Side-chain replacements in an antibody against an arsenate reductase family protein

The binder, an antibody Fv, covers a surface of helices, loops and a short stretch of strand on an arsenate reductase family protein from an unclassified Algibacter. All structures and binding effects described here are computed, not measured in a laboratory.

Target: MPELASSEREIILYYNPDKPSSSKTLGYAKGQGYILRDINIVTNIFTGTQLEELASKLNVTIEGLVNKEHKDFDEGLHDSCFSANDWIKVLQKNSKLLKEPIAIRGHQAMFIKTPSDLSRL

Starting design: VH: QVQLLESGGKLVKPGGSLRLSCAASGFTLSSSDIIWIRQAPGKGLEWISYIIGGINFTIYADSLMGRFTISRDNAKNSLYLQMNSLRTEDTAVYYCARVEEVPLSSDQLIFIIDHWGQGTLVTVSS VL: DIVMTQSPLSLPVTPGEPASISCRSSQSLLDSYGNNYLEWYLQKPGQSPQLLIYLASNRASGVPDRFSGSGSGTDFTLKISRVEAEDAGVYYCMQLNANYITFGGGTKVEIK

Co-folded model of the target and the binder:
């Protein structure tokens, strides 16, 4: 069973509690009364299957899930030729590099730029 | 037999530099996840860096960013910690350790620290 | 960032008696599969740390069954059912969940 499957009423929200903009999205969602399953990316170890499903729903590569502007991203790696499996290793060992927030409802997923983006699901 | 041996710890003055070595035997260091952890005298354990095996990616603790860097010498099965702009608070025993991936079920993994070196003492004092 | 808080800081124990060590994390260590990514390490005097418990409750290979771990979310406990002299040292809880390693401050177990 796909890990990312959810009901049409529930929003799965990947967020980073250490990042104010990410926390605002979670607070907005709770304040609007969305039915939520919030996932703290700092304390979860992603599986390869989860990352592949996430990339597929978002229509990006595994590399497309990586926030290369994050302070933990090694500057010498900006032009690296990593495979999809290498990027999975990176995200499994440094989950804070995941682009966030990400919201999922049913079969649709999107990156959240502002909290009001949640209404577009 | 899996072993890790740190070396290069010595007395240095503040502002100085020092390179520590972590030599591995019984396994291929470049394909394994390795961490550096330090322990100031009479104090607890503090993580310094996480080196991902098989790729050129290193994660550093925020407090040490910019002053410490990691390099490898695969021919010597060794890892180096270059420490610059040393401060008295960098005084500690420095350990290198191996992280093992333990499969849980399906494709889930967890990470444990299965082997530690003996440590090497760095003293930063005038 | 996840803060790991241990209590007590020092725990004198009579040989043969039980010991209990507490660890609290500032964020839940429970994942969506029901796993708690909490580990316990023992550093005996003059030695490097060694793994005792992983996933909050699983004993590492070679660890005696007098050691047990329990807890979930933010509150975790390590118990030693009958303390032996060789159990003296500093016990650390640790989280290694995805990318950052955080140790608790340690609990020094002393044999009286």
């Amino acid at each position: 069973m796909p890990e990312l499957a959810s009901s049409e009423r529930e929003i799965i929200l990947y967020y980073n509690p250490d990042k104010p903009s990410s926390s605002k999205t979670l607070g907005y969602a709770k304040g609007q009364g969305y039915i939520l399953r919030d996932i703290n990316i700092v304390t979860n170890i992603f599986t390869g299957t989860q990352l592949e499903e996430l990339a597929s729903k978002l229509n990006v590569t595994i590399e497309g899930l990586v926030n290369k502007e994050h302070k933990d991203f090694d500057e010498g790696l900006h032009d690296s030729c990593f495979s999809a499996n290498d990027w999975i290793k990176v995200l499994q060992k440094n989950s804070k590099l995941l682009k966030e927030p990400i919201a999922i409802r049913g079969h649709q997923a999107m990156f959240i730029k502002t909290p009001s983006d949640l209404s577009r699901l | 037999q899996v072993q890790l041996l740190e070396s290069g710890g010595k007395l240095v003055k503040p502002g100085g530099s020092l390179r520590l070595s972590c030599a591995a035997s019984g396994f291929t260091l470049s394909s394994s996840d390795i961490i550096w952890i330090r322990q100031a005298p009479g104090k607890g354990l503090e993580w310094i860096s996480y080196i991902i095996g098989g790729i050129n990616f290193t994660i550093y603790a925020d407090s040490l960013m910019g002053r410490f860097t990691i390099s490898r010498d695969n021919a010597k099965n060794s890892l180096y910690l270059q420490m610059n702009s040393l401060r008295t608070e960098d005084t500690a025993v420095y350990y290198c350790a191996r992280v093992e991936e333990v499969p849980l079920s399906s494709d889930q993994l967890i990470f444990i620290i299965d082997h530690w070196g003996q440590g090497t003492l760095v003293t930063v004092s005038s | 960032d996840i803060v790991m808080t241990q209590s007590p800081l020092s725990l004198p124990v009579t040989p043969g008696e039980p010991a209990s060590i507490s660890c609290r994390s500032s964020q839940s260590l429970l994942d969506s599969y029901g796993n708690n990514y909490l580990e316990w390490y023992l550093q005996k005097p003059g030695q490097s740390p060694q793994l005792l418990i992983y996933l909050a409750s699983n004993r590492a290979s070679g660890v005696p069954d007098r050691f047990s771990g329990s807890g979930s979310g933010t509150d975790f406990t390590l118990k030693i059912s009958r303390v032996e002299a060789e159990d003296a040292g500093v016990y650390y809880c640790m989280q290694l969940n995805a990318n950052y390693i955080t140790f608790g401050g340690g609990t020094k177990v002393e044999i009286k």

Numbering is sequential along each chain. Binder residues are marked VH or VL, and unmarked residues belong to the target.

Round 1 combines D to E at VH position 33, F to P at VH position 57 and Y to R at VL position 33. The original residues respectively form a salt bridge with K93, pack against L77, V90 and L97, and hydrogen-bond to E3. Predicted binding is greatly reduced. No reliable pose emerges, leaving the cause unresolved.

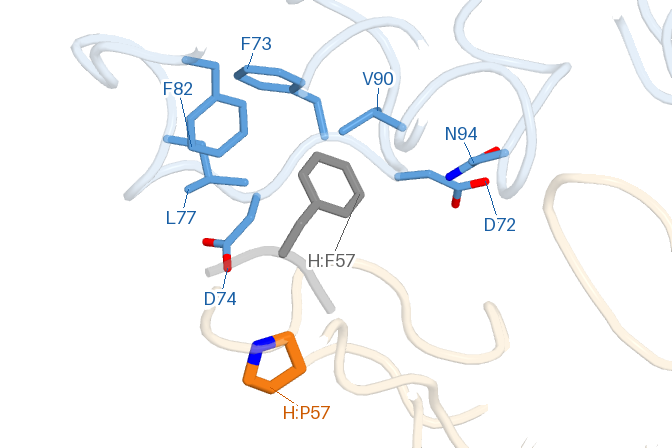
VH F to P at position 57, overlaid near target L77 and V90, with the old side chain gray, the new orange and the target blue. Dashes in these pictures mark polar contacts in a single prediction; the text goes by what most predictions agree on, which may be fewer bonds.

Round 2 changes VL: L to N at position 96, A to V at position 98 and Y to R at position 100. The leucine grazes I45, the alanine backbone bonds to N94, and the tyrosine hydrogen-bonds to D72 and lies against K96. The set is predicted to be harmful. The valine meets I45 and Q92, while the arginine pairs with D72 but approaches K96, where repulsion may offset that attraction.

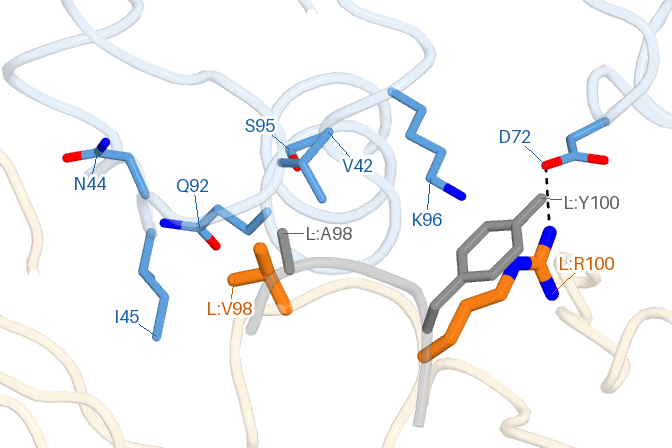
VL A to V at position 98 and Y to R at position 100, near target I45, D72 and K96.

Round 3 makes I to L at VH position 55, F to M at VH position 57 and Y to G at VL position 100. These sites contact F82 and D86, the hydrophobic patch around L77, and D72 and K96, respectively. The result is a predicted loss. The pose shifts, and although leucine keeps its partners, methionine misses L97 and glycine holds nothing steadily, suggesting the aromatic rings matter.

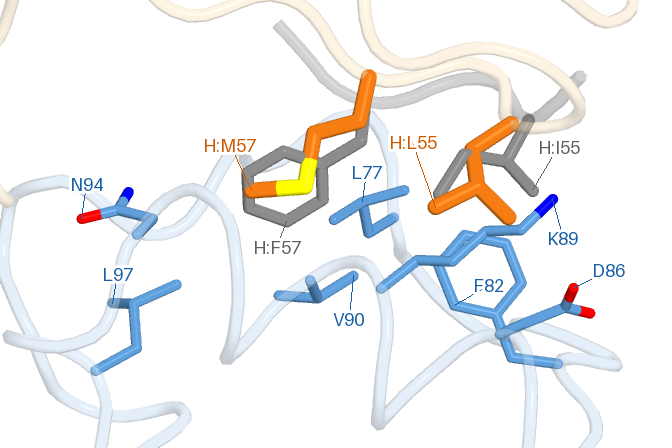
VH replacements at positions 55 and 57, near target L77, F82 and V90.

Round 4 pairs I to F at VH position 52, which rests on K93, with L to G at VL position 29, which brushes T43. This is computed to be unfavorable. Glycine loses its contact. Phenylalanine reaches K89, V90 and K93, but the salt bridges from VH D33 and VH E101 to K93 disappear, perhaps through crowding.

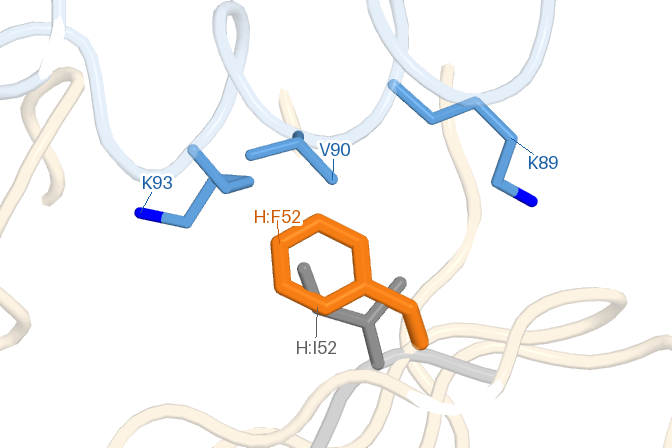
VH I to F at position 52, near target K89, V90 and K93.

Round 5 introduces D to Y at VH position 33 and I to E at VH position 52, both K93 contacts, plus Y to F at VL position 37, against I45. The predicted loss is large. No dependable pose remains, though disruption of the charge pairing and packing around K93 is a plausible cause.

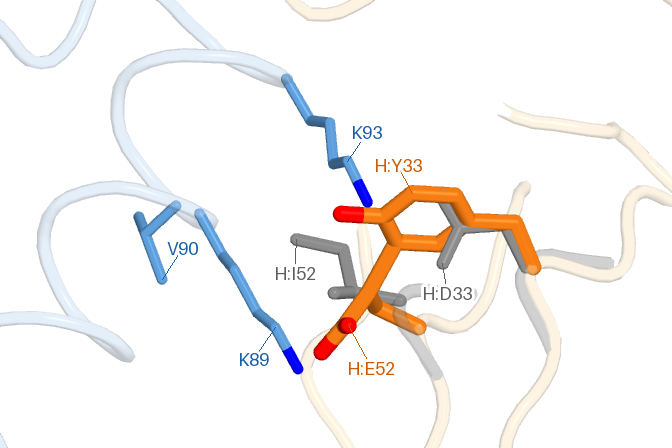
VH replacements at positions 33 and 52, overlaid near target K93.

Round 6 couples F to E at VH position 57, on the hydrophobic patch, with N to L at VL position 97, which hydrogen-bonds to the backbone of T43 and I45. The pair is predicted to be very damaging. The model finds no convincing pose, possibly because burying a carboxylate among nonpolar side chains is costly.

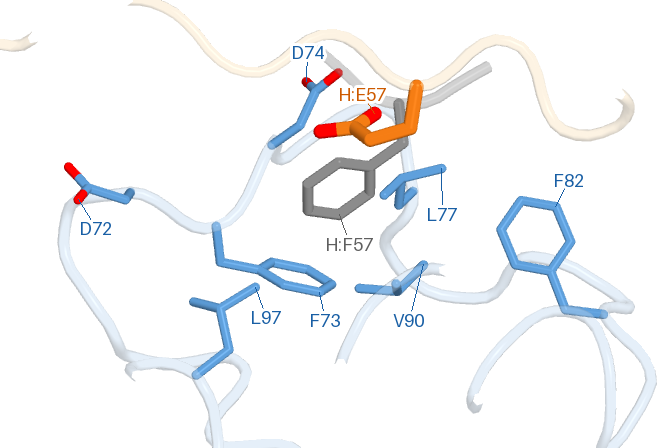
VH F to E at position 57, near target L77, V90 and L97.

Round 7 repeats F to E at VH position 57, now with L to S at VH position 109, which lightly touches I45 and Q92. Predicted binding falls sharply. The pose is again uncertain, and the shared glutamate is the likeliest cause.

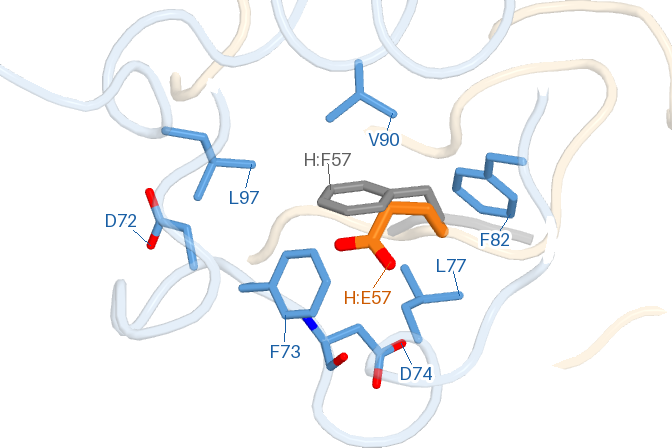
VH F to E at position 57, overlaid near target F73, L77 and V90.

Round 8, still on the starting design, makes Y to F at VL position 33, where tyrosine packs against and hydrogen-bonds to E3. It is predicted to be helpful and gives the best design so far. The ring now lies on T47 and Q50, so removing the hydroxyl may free it to settle more favorably.

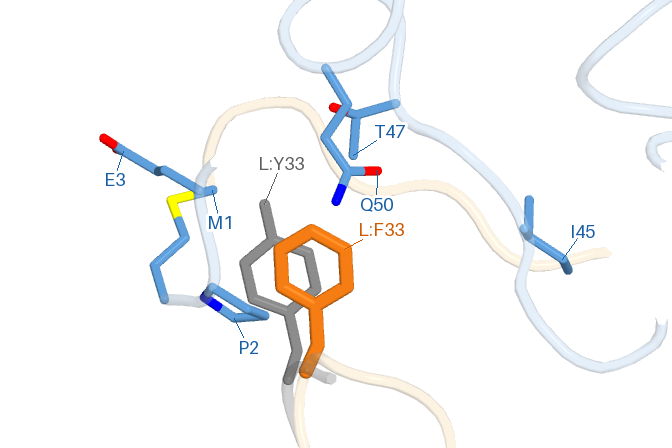
VL Y to F at position 33, near target E3, T47 and Q50.

Round 9 tests D to I at VH position 107, which contacts T47 and hydrogen-bonds to T49. Predicted binding is reduced. Isoleucine lies against M1 instead, and this packing probably cannot repay the lost hydrogen bond.

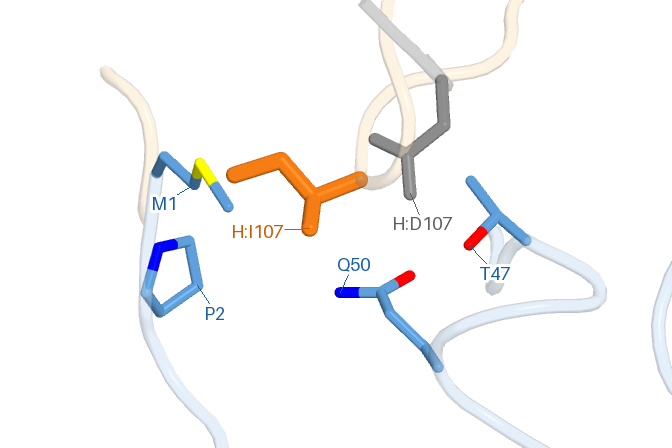
VH D to I at position 107, overlaid near target M1 and T47.

Round 10 makes N to V at VL position 97, which in the best design so far simply packs against T43. Predicted binding is essentially unchanged, and asparagine stays. Valine makes the same contact, suggesting that the amide is dispensable here.

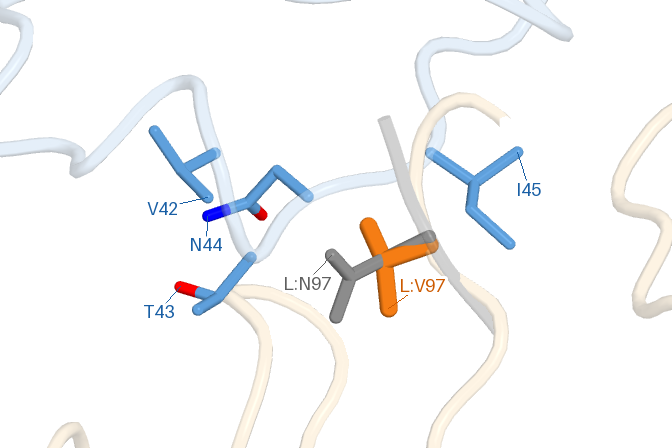
VL N to V at position 97, near target T43.

Round 11 tries F to V at VH position 111, whose ring contacts I45 and K93. The replacement is computed to be unfavorable. Valine makes no lasting contact, probably because it is too short to reach either residue.

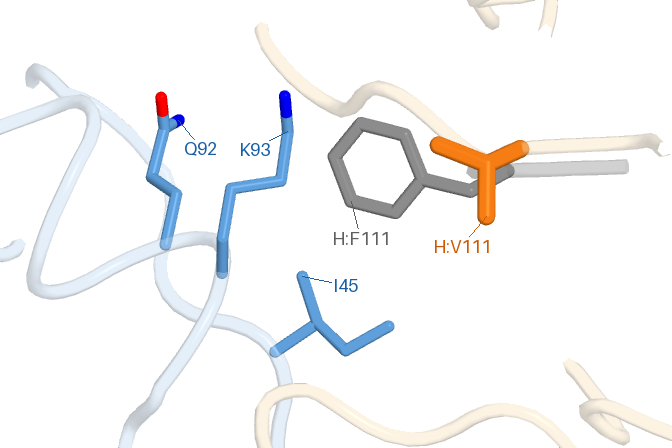
VH F to V at position 111, near target I45 and K93.

Round 12 alters VH: G to N at position 54, which skims K89, S to W at position 105, which has no stable partner, and D to T at position 107, which bonds to T49. Together they are predicted to be harmful. The pose moves, asparagine and tryptophan add no partners, and threonine only grazes E3 and T47. Losing the T49 bond may again contribute.

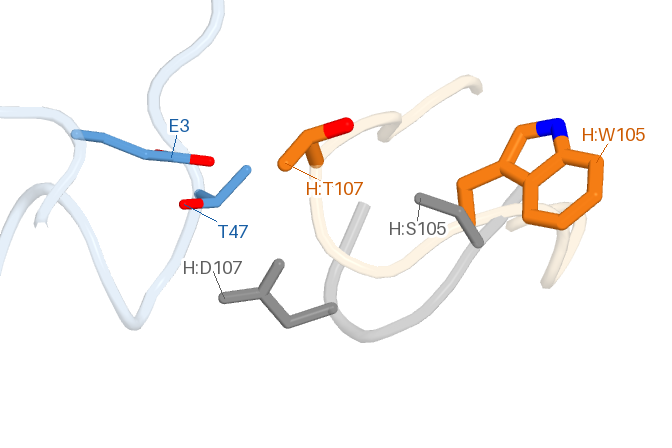
VH replacements at positions 105 and 107, overlaid near target E3 and T47.

Round 13 joins G to L at VH position 54, beside K89, with N to Y at VL position 99, which rests on N94 and forms a backbone hydrogen bond with K93. Predicted binding is severely reduced. No credible pose is found, and either larger side chain might lack room.

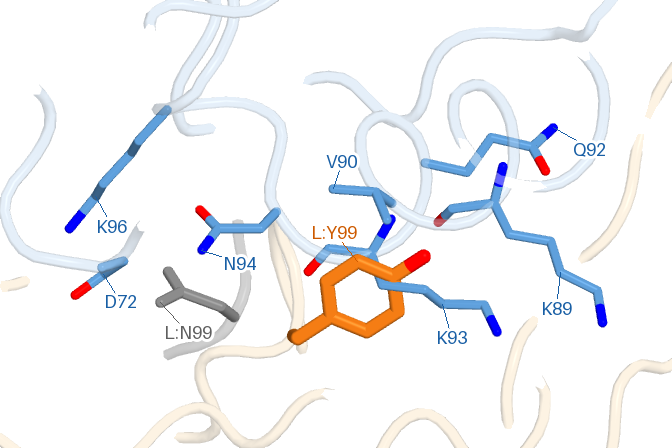
VL N to Y at position 99, overlaid near target K93 and N94.

Round 14 makes L to I at VH position 109, which grazes I45, and Y to V at VL position 37, which packs against it. The pair is predicted to be advantageous, and both are carried forward. Isoleucine brushes I45 and Q92, valine loses contact, and VH F57 gains F82. These contacts do not clearly explain the gain.

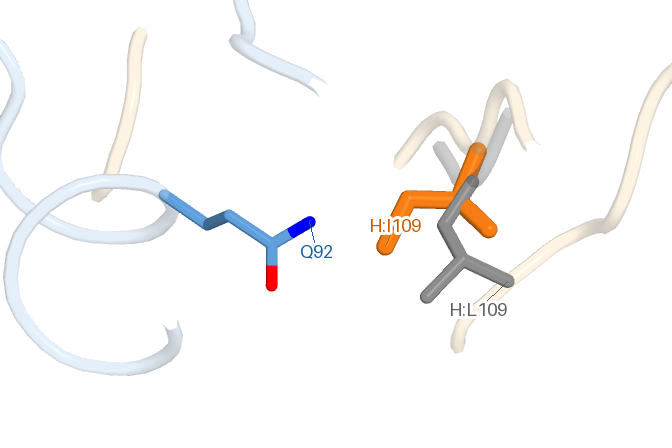
VH L to I at position 109, near target Q92.

Round 15 combines S to G at VH position 106, S to I at VL position 32 and N to G at VL position 99. The first has no steady contact, the second touches I39 and hydrogen-bonds to N44, and the third bonds to K93 through its backbone. Predicted binding is improved, and all are kept. Isoleucine packs against I39 and N44, and the backbone bonds to N44 and K93 persist. Added packing may help, although no replacement is tested alone.

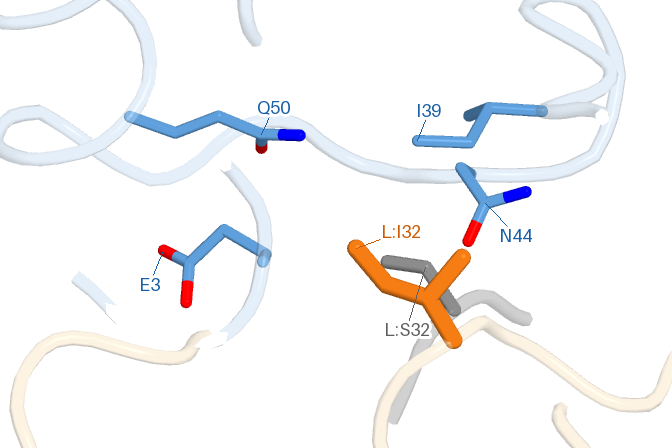
VL S to I at position 32, near target I39 and N44.

Round 16 makes N to D at VH position 56, F to R at VH position 57 and I back to S at VL position 32. The asparagine skims the loop around L77, the phenylalanine covers F73, L77, V90 and L97, and the isoleucine contacts I39 and N44. The outcome is a large predicted loss. Aspartate only grazes L77, and serine keeps hydrogen bonds to N44 but loses packing. Arginine bonds to the backbone of D72 and D74 and leaves L77, V90 and L97, probably the main cost.

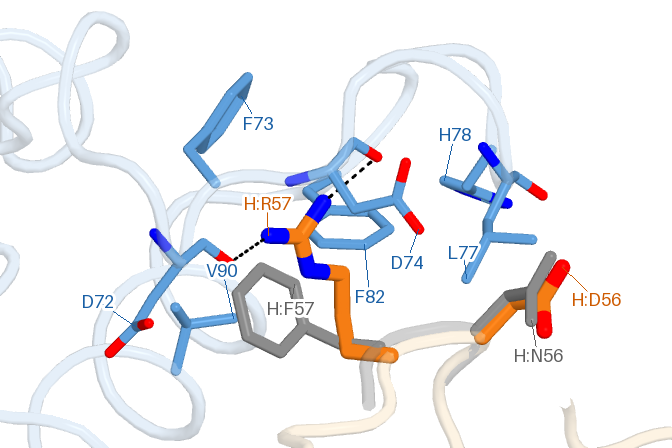
VH replacements at positions 56 and 57, near target D72, D74 and L77.

The best design overall comes from round 15, with predicted binding far above the start and a confidently modelled interface. It carries VH G106 and I109, and VL I32, F33, V37 and G99.

Final design: VH: QVQLLESGGKLVKPGGSLRLSCAASGFTLSSSDIIWIRQAPGKGLEWISYIIGGINFTIYADSLMGRFTISRDNAKNSLYLQMNSLRTEDTAVYYCARVEEVPLSGDQIIFIIDHWGQGTLVTVSS VL: DIVMTQSPLSLPVTPGEPASISCRSSQSLLDIFGNNVLEWYLQKPGQSPQLLIYLASNRASGVPDRFSGSGSGTDFTLKISRVEAEDAGVYYCMQLNAGYITFGGGTKVEIK

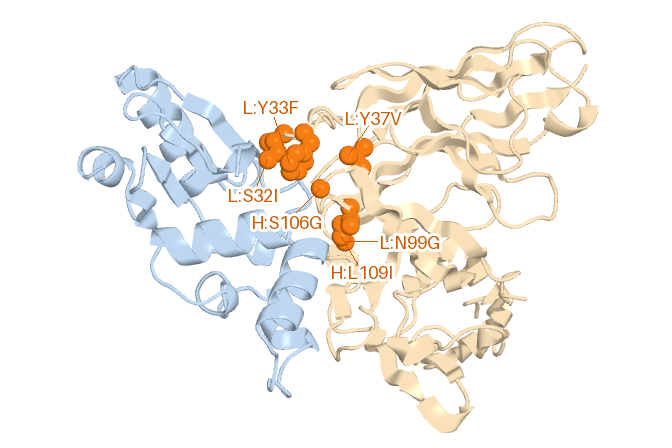
The final complex, with the target pale blue, the binder pale orange and changed side chains as orange spheres.

The predictions favor an aromatic ring at VH position 57, over target F73, L77, V90 and L97, although it is only ever replaced alongside other residues. Around K93, they favor aspartate at VH position 33, isoleucine at VH position 52 and phenylalanine at VH position 111. VH D107 supplies hydrogen bonding to T49, and VL Y100 spans D72 and K96. Phenylalanine is preferred to tyrosine at VL position 33, isoleucine appears to suit VL position 32, and VL position 97 tolerates valine. The predictions argue against charge on the hydrophobic patch, shortening VH F111, giving up the T49 hydrogen bond and, more tentatively, adding bulk near K89 and K93.